# Binder Chemistry on an Arginine-Rich Face: A Nanobody Against Carbon Monoxide Dehydrogenase Small Chain

The target was the small chain of carbon monoxide dehydrogenase, the iron-sulfur subunit of an enzyme that oxidizes carbon monoxide; the sequence shown may be only one of its domains. The binder was a nanobody of 117 residues. Structures and outcomes alike were computed, not measured, so any of the binding effects described here could be wrong.

Target sequence: MATVSMTVNGKAVTADIDPRTLLVQFLREQLRLTGSHVGCDTSHCGACVVHVDGRAVKSCTMLAAQADGAHVLTIEGLAANGALHPMQQAFRDHHGLQCGFCTPGMIMSAIDLVNRRGPNLDDNIIRDELKGNLCRCTGYHNVVKAVGAGARAMAAQRQQRAAE

Starting nanobody: QVQLQESGGGLVQAGGSLRLSCKASGISISTYPMTWYRQAPGKERELVALISRDGPTETVDSVKGRFTISRDNVQNTVYLEMNNLKPEDTAVYYCNAYTYATNPDYWGQGTQVTVSS

Predicted complex (target, then binder):
């Protein structure tokens, strides 16, 4: 057993776990945060993406013990005051949610892309950066449009925060 | 406890230059998009410049070509180089660390920049 401590969606968590426990297993089984999924049939689709210390990580490739001392954000932690995150809203508006299994990971990867590269993303950058997350359940064109719109919505939200 | 501390403001003549600094403690700036905002008297606070986590920057059109945002992750400090300053740049300048959507951003207390003609 190993003791791990982390912050998940803003809440401190301490647990004793088997040292071989994957981060995705910890989140789903111990914390009951089931929005992160273990892959489609190939285990390579990125359905398990969460943020660890502000960076997108495939939680199915990382041990929970490796996240000791980290801040973890899952899809469940994105909403505020009953409102969807701008990227979540954009996926809804552009029908990027045609298959719910991979959508949480795509949203988390898209937010990280905006945080890495800024909101002025061209479609080729979006396609290239998200190809590890694309699965056959989600329409390729709709996902690219949703990410572009979500990036612009994130930028607009930053302007609204300034005016607040 | 997270703290952002701005410095480097002051009085400068039009056409002059200033370098603002924002020293962070309690967080690593390498994990956040970092932003400078400003608020002129009687106006709403407005975004001036941002630097994304991997380095790309954006500036608002009114300061494009004159202001440059940068960061030093080792010193945990964000900078705003302001050149060819104009009286309309007079404002309190705030450093901001953009948190993810559900958490409040971190803000500094501001530093005054005054540009005289």

Both chains are numbered sequentially as shown, not by an antibody scheme. In the starting model, the nanobody sat on a strongly basic face of the target, with R55, R116, R117, R158 and R161 all within its reach. CDR2 did much of the work. Binder R53 formed a salt bridge with target D112 despite lying close to R55 and R116, while binder D54 paired with R116. S52 and P56 packed on R117, and E58 hydrogen-bonded to N120. From CDR3, Y100 packed on G54, L73 and N115, and D105 formed a salt bridge with R161. P33 in CDR1 and the framework residues Y37 and R45 added contacts at N115, R158 and A162.

Each variant below was compared with the parent sequence, meaning the best design so far.

## 1. S52T

It seemed that S52T, when placed in the parent sequence, was unfavorable to predicted binding. The parent sequence therefore stayed as it was. Position 52 lies in CDR2, where the serine side chain packed on target R117 and hydrogen-bonded to the backbone of G118. Threonine keeps the hydroxyl but adds a methyl group, and the model gave no reliable placement for it. The extra bulk may have been hard to fit so close to the target.

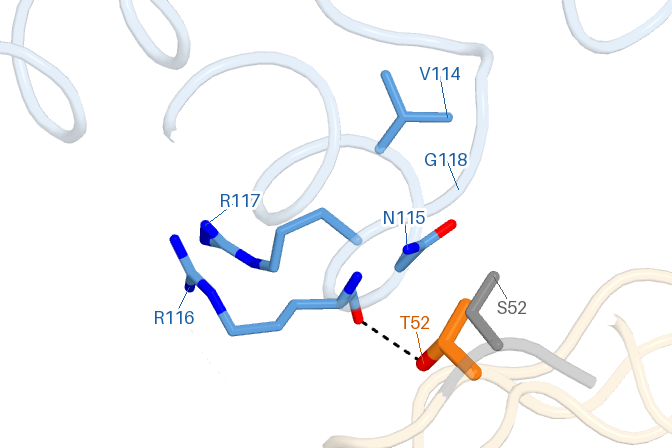
Close-up of S52T, with the old side chain in gray, the new one in orange and target residues V114, N115, R116, R117 and G118 in blue. Only one of the repeated predictions is pictured each time, with dashes for its possible hydrogen bonds; the discussion ignores those that don't recur across predictions.

## 2. G55A

The G55A variant was set against the parent sequence, and its predicted binding to the target was indistinguishable. The change was not carried forward. G55 is also in CDR2, but it only grazed target R116, and alanine did the same. A single methyl group at the margin of the interface probably had little to act on.

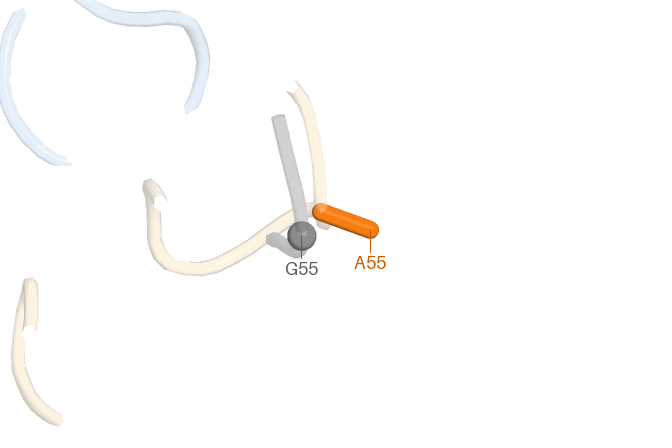
Close-up of G55A, where no target residue is close enough to be drawn.

## 3. D54E + Y100F

For D54E + Y100F, the predicted consequence for complex formation was no clear difference, and the parent sequence was kept. In CDR2, D54 held target R116 through a salt bridge, packing and a backbone-to-backbone hydrogen bond. E54 kept all three and also packed on R117. In CDR3, Y100 had hydrogen-bonded to the backbone of G54 and packed on G54, L73 and N115; F100 kept only the packing on G54. Glutamate retains the acid that suits an arginine, whereas phenylalanine lacks the tyrosine hydroxyl. Because the changes were made together, a small gain from one could have hidden a small loss from the other.

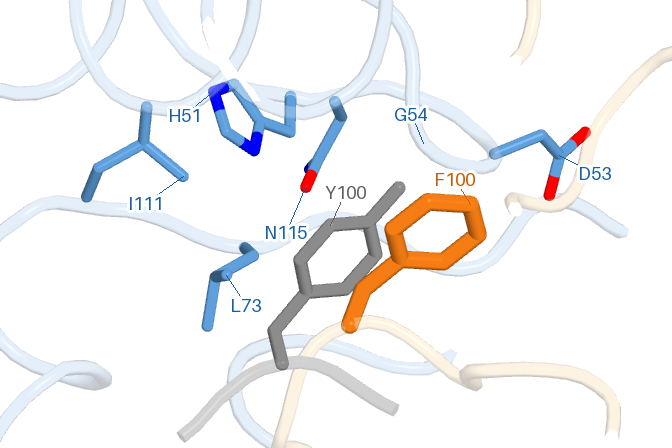
Close-up of Y100F with target residues H51, D53, G54, L73, I111 and N115.

## 4. R53Y + P56Y

It seemed that R53Y + P56Y, when placed in the parent sequence, was unfavorable to predicted binding, so neither change was kept. Both positions are in CDR2. R53 had formed a salt bridge with target D112, packed on R55 and R116, and hydrogen-bonded to the backbones of G54 and N115. P56 had packed on R117. Neither tyrosine could be placed reliably. Tyrosine cannot replace arginine's positive charge beside D112, which may have contributed, but the pair does not show which change did the harm.

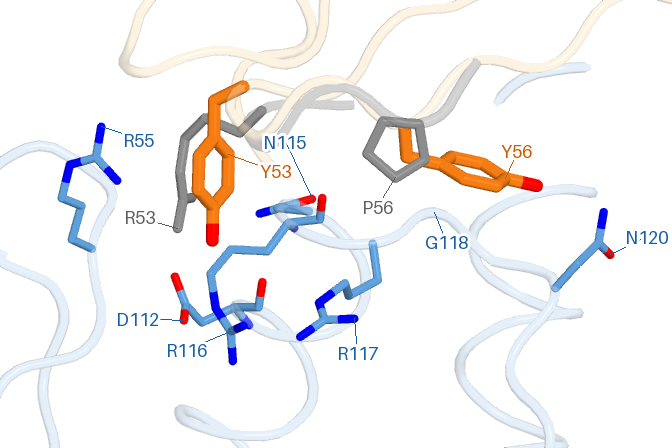
Close-up of R53Y + P56Y, with the variant laid onto the earlier design's pose, near target residues R55, D112, N115, R116, R117, G118 and N120.

## 5. S52R

The S52R variant was set against the parent sequence, and its predicted binding to the target was inferior. Serine stayed at position 52. Its packing on target R117 and its hydrogen bond to the backbone of G118 were again the contacts at stake, and the model did not settle on a position for R52. Arginine is both much larger than serine and positively charged, a poor prospect beside R116 and R117.

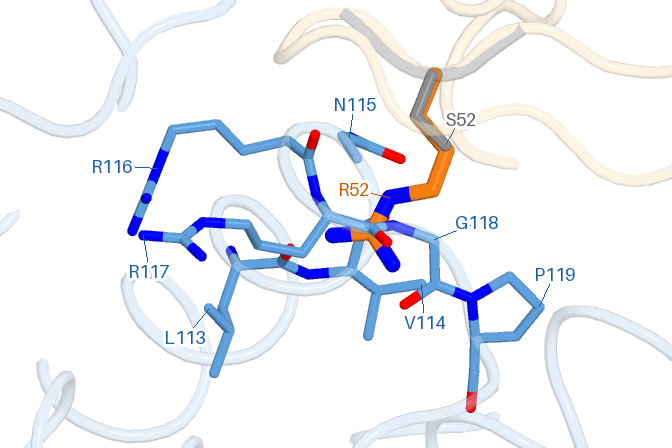
Close-up of S52R, with the variant laid onto the earlier design's pose, near target residues L113, V114, N115, R116, R117, G118 and P119.

## 6. S52G

For S52G, the predicted consequence for complex formation was a large gain, and the variant became the new parent sequence. Glycine gave up the serine contacts with target R117 and G118 and only grazed N115 and R116. Elsewhere, E44 now packed on A163, L50 packed on P119, and the backbone of R45 hydrogen-bonded to Q159. There were losses too: Y37's hydrogen bond to the backbone of R158, E58's to N120, and the D105 salt bridge with R161. The likeliest reading is that removing the side chain let the nanobody settle differently, with the benefit arising away from position 52 itself.

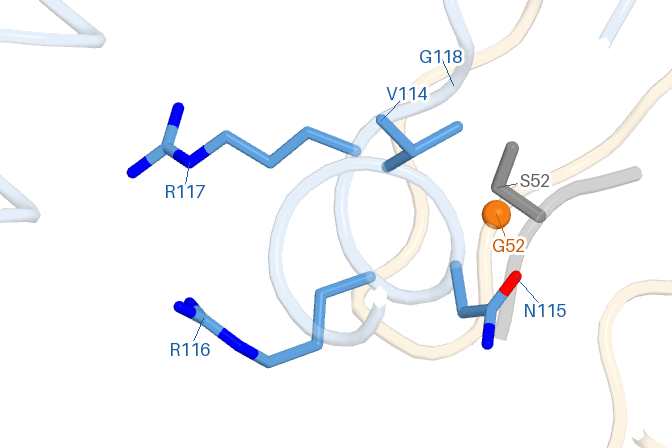
Close-up of S52G with target residues V114, N115, R116, R117 and G118.

## 7. E58Y

It seemed that E58Y, when placed in the parent sequence, was unfavorable to predicted binding, and E58 was retained. This CDR2 glutamate packed on target P119 and N120 and hydrogen-bonded to the backbone of N120. Y58 preserved the packing but not the hydrogen bond. At this polar spot, the aromatic ring apparently did not make up for the lost carboxylate.

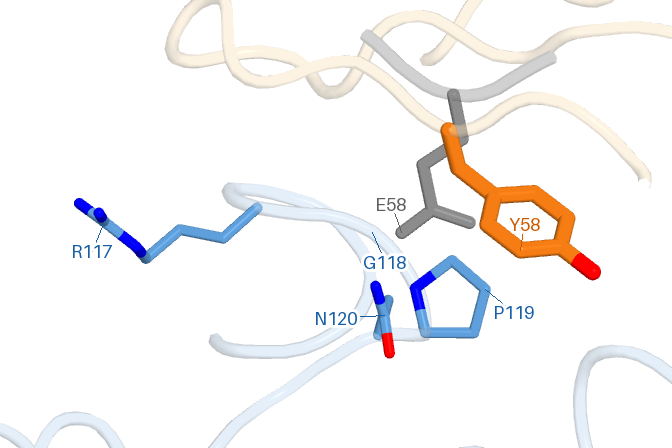
Close-up of E58Y with target residues R117, G118, P119 and N120.

## 8. L50M

The L50M variant was set against the parent sequence, and its predicted binding to the target was inferior. The leucine stayed. L50, in CDR2, packed on target P119, and M50 did the same, so the listed contacts do not explain the drop. Methionine is more flexible than leucine, which may make it a less well-defined partner for the proline, but that is only a possibility.

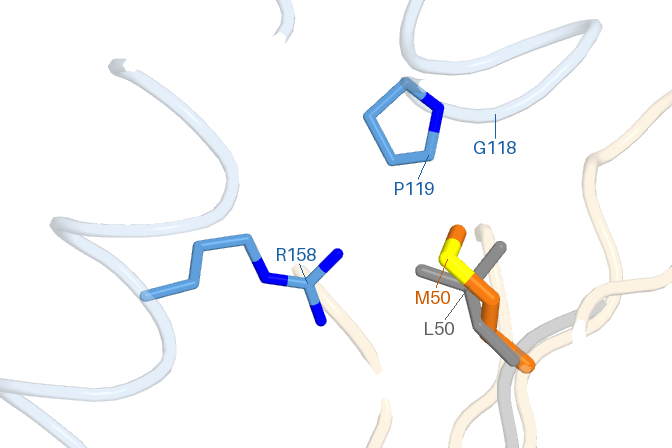
Close-up of L50M with target residues G118, P119 and R158.

## 9. T35Y + R53P

For T35Y + R53P, the predicted consequence for complex formation was a large loss, and the parent sequence was unchanged. T35, in CDR1, had hydrogen-bonded to target R158 through its side chain. R53 still held D112 by a salt bridge and hydrogen-bonded to the backbones of G54, N115 and R116. Neither replacement had a dependable position in the model. Proline has no charge to offer D112, and tyrosine is far bulkier than threonine; either could have been costly, and the pair does not separate them.

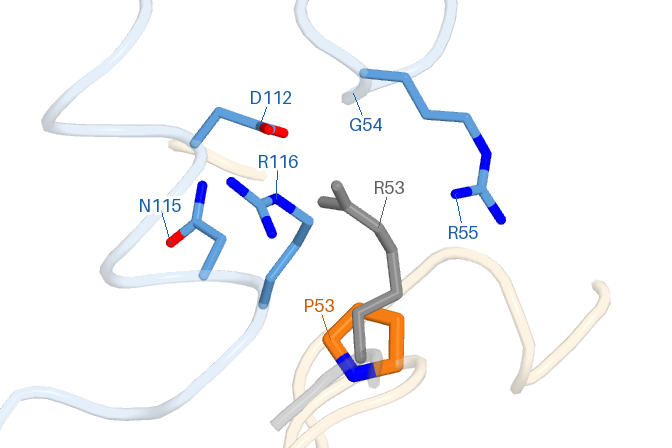
Close-up of R53P, with the variant laid onto the earlier design's pose, near target residues G54, R55, D112, N115 and R116.

## 10. G52S + R53Y

It seemed that G52S + R53Y, when placed in the parent sequence, was strongly unfavorable to predicted binding, so both residues stayed as they were. G52S restored the original serine, undoing a change that had brought a large predicted gain by itself. That reversal alone would be expected to cost a great deal. R53Y again removed the positive charge facing target D112, and neither new residue was placed with confidence. How much the tyrosine added to the loss cannot be told.

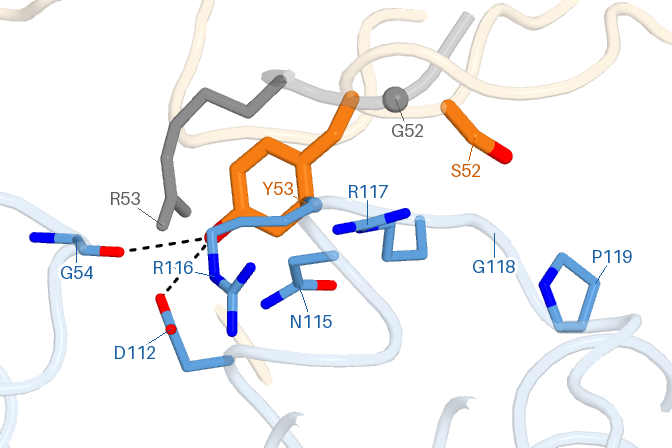
Close-up of G52S + R53Y with target residues G54, D112, N115, R116, R117, G118 and P119.

## 11. Y100A

The Y100A variant was set against the parent sequence, and its predicted binding to the target was indistinguishable. The tyrosine was kept. In this parent sequence, Y100 in CDR3 packed only on target G54, having lost the wider contacts of the starting model. A100 merely grazed L73, while E58 gained a hydrogen bond to N120. The large ring was probably contributing little here, though the new bond at E58 may have offset some of its loss.

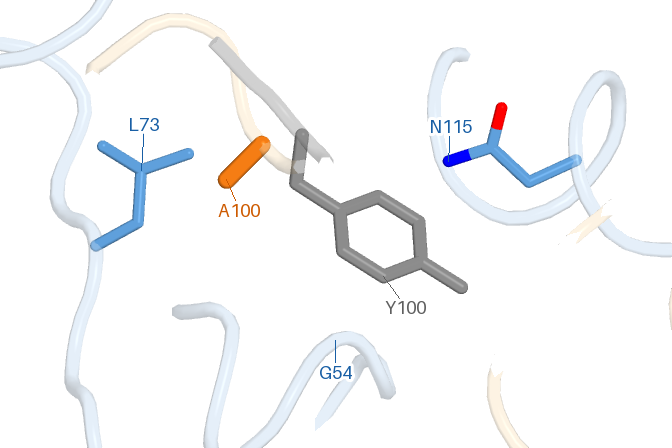
Close-up of Y100A with target residues G54, L73 and N115.

## 12. D54Y

For D54Y, the predicted consequence for complex formation was a large loss, and D54 remained. Its salt bridge, packing and backbone-to-backbone hydrogen bond all converged on target R116. The model could not place Y54 reliably. Tyrosine is uncharged at ordinary pH, so it cannot replace the acid's salt bridge with arginine, and this time the change was made alone.

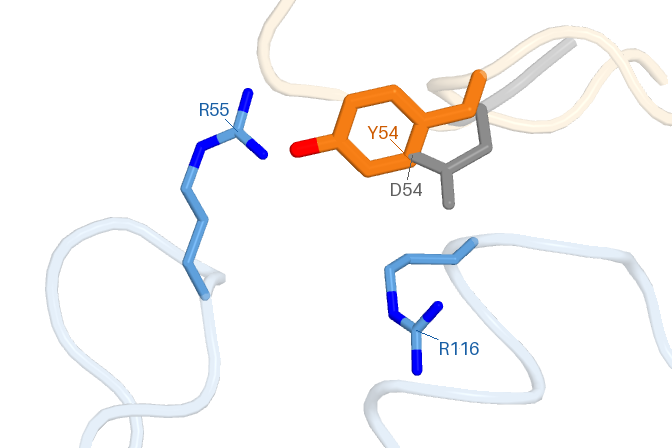
Close-up of D54Y, with the variant laid onto the earlier design's pose, near target residues R55 and R116.

## 13. P33Q + Y100V

It seemed that P33Q + Y100V, when placed in the parent sequence, was favorable to predicted binding, and the pair was carried into a new parent sequence. In CDR1, P33 had only packed on target N115; the Q33 side chain hydrogen-bonded to R158 and to the backbone of V114. In CDR3, V100 exchanged the tyrosine's packing on G54 for packing on L73 and I111. E58 also gained a hydrogen bond to N120 and D105 a salt bridge with R158, while Y98 lost its packing on N115. A polar side chain near R158 and a compact greasy one near L73 and I111 are both sensible matches, but the gain belongs to the pair.

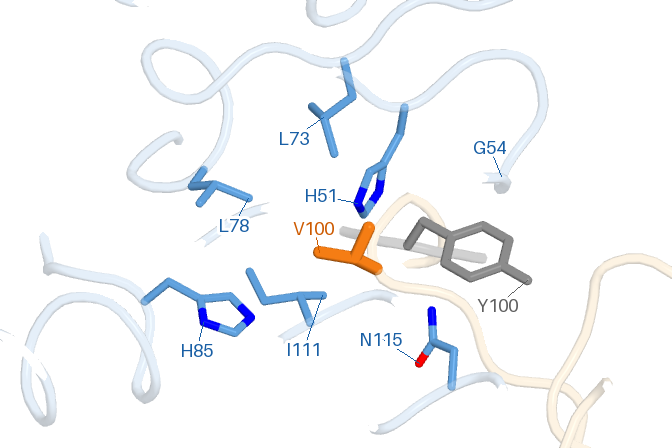
Close-up of Y100V with target residues H51, G54, L73, L78, H85, I111 and N115.

## 14. G52Y

The G52Y variant was set against the parent sequence, and its predicted binding to the target was far inferior. Glycine was retained. Y52 actually packed on target R117, G118 and P119, where G52 had only grazed its neighbors. V100 also reached H51, and D105 gained a salt bridge with R161. In exchange, Q33 lost its hydrogen bonds to V114 and R158, and the R45 backbone lost its bond to Q159. The bulky ring probably won local contact at the expense of the wider fit.

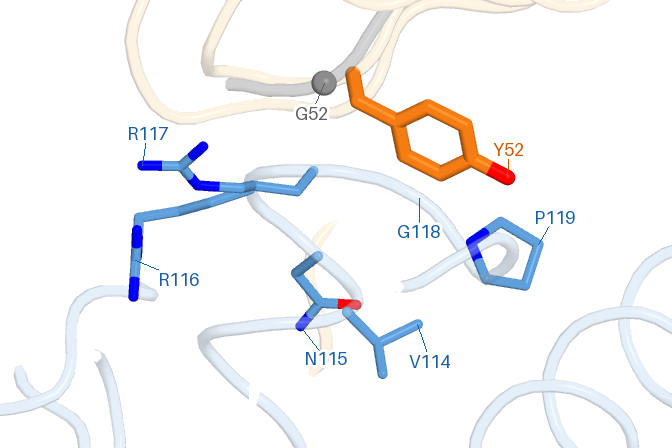
Close-up of G52Y with target residues V114, N115, R116, R117, G118 and P119.

## 15. L50P + Y98F

For L50P + Y98F, the predicted consequence for complex formation was a large loss, and neither change was kept. L50 had packed on target P119 from CDR2, and Y98 on R158 from CDR3. Neither P50 nor F98 had a trustworthy position. Proline restricts the backbone, which could disturb CDR2, while phenylalanine differs from tyrosine only by the missing hydroxyl. The proline is the more drastic change, but the responsibility remains unassigned.

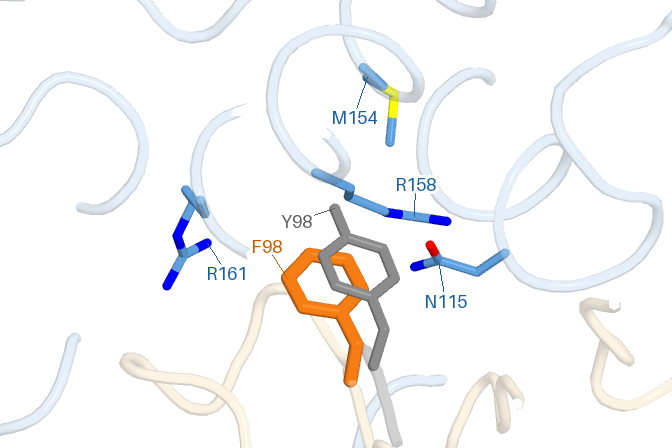
Close-up of Y98F with target residues N115, M154, R158 and R161.

## 16. S30N + D54K

It seemed that S30N + D54K, when placed in the parent sequence, was strongly unfavorable to predicted binding, and the parent sequence stood. S30, in CDR1, hydrogen-bonded to target R55 through its backbone, while D54 still gripped R116. Neither new side chain was confidently placed. Lysine would set a positive charge against R116 where a negative one had been, a plausible source of trouble, although the effect of S30N was not isolated.

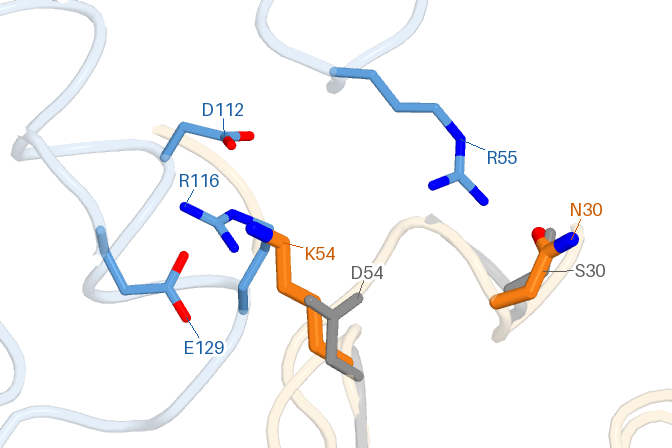
Close-up of S30N + D54K, with the variant laid onto the earlier design's pose, near target residues R55, D112, R116 and E129.

## The final design and what this target wants

The overall best was the parent sequence left standing, which carried P33Q, S52G and Y100V and was predicted to bind far better than the starting design.

Final nanobody: QVQLQESGGGLVQAGGSLRLSCKASGISISTYQMTWYRQAPGKERELVALIGRDGPTETVDSVKGRFTISRDNVQNTVYLEMNNLKPEDTAVYYCNAYTVATNPDYWGQGTQVTVSS

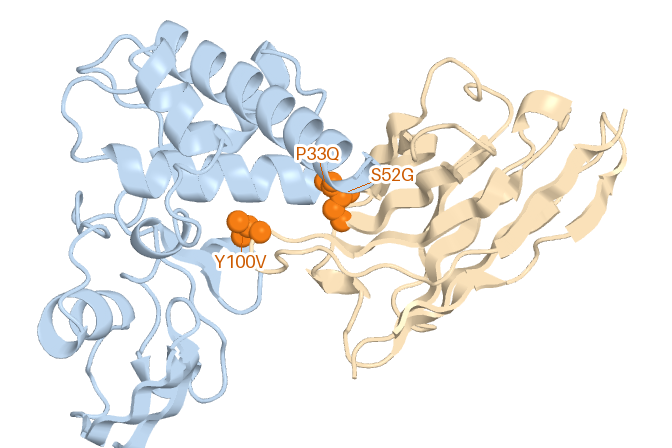
The whole final complex, with the target in pale blue, the binder in pale orange and the side chains that differ from the start shown as orange spheres.

The predictions favor a CDR2 that meets this basic face with well-placed charge and little bulk at its tightest point. Position 52 gave the clearest lesson: glycine was favored, while serine, threonine, arginine and tyrosine all fared worse in their respective comparisons, though serine's return came with R53Y. Making more contacts there did not help.

Position 54 wants an acid for R116. Tyrosine alone was heavily penalized, lysine failed in a pair, and glutamate appeared tolerable alongside Y100F. Arginine at 53 is worth keeping for D112, with some doubt, since every replacement was tested with another change. Glutamate at 58 was favored over tyrosine for its hydrogen bonding around N120, and leucine at 50 over methionine, for reasons the contacts leave unclear.

Position 100 was more forgiving: alanine made no clear difference, and valine, facing L73 and I111, was part of a favorable pair. Glutamine at 33 shared that gain and offers polar contacts to R158 and V114. T35, Y98 and S30 are best left alone until their changes are tested singly. Above all, the predictions advise against bulk at 52, and against giving up the acid at 54 that answers the target's arginine.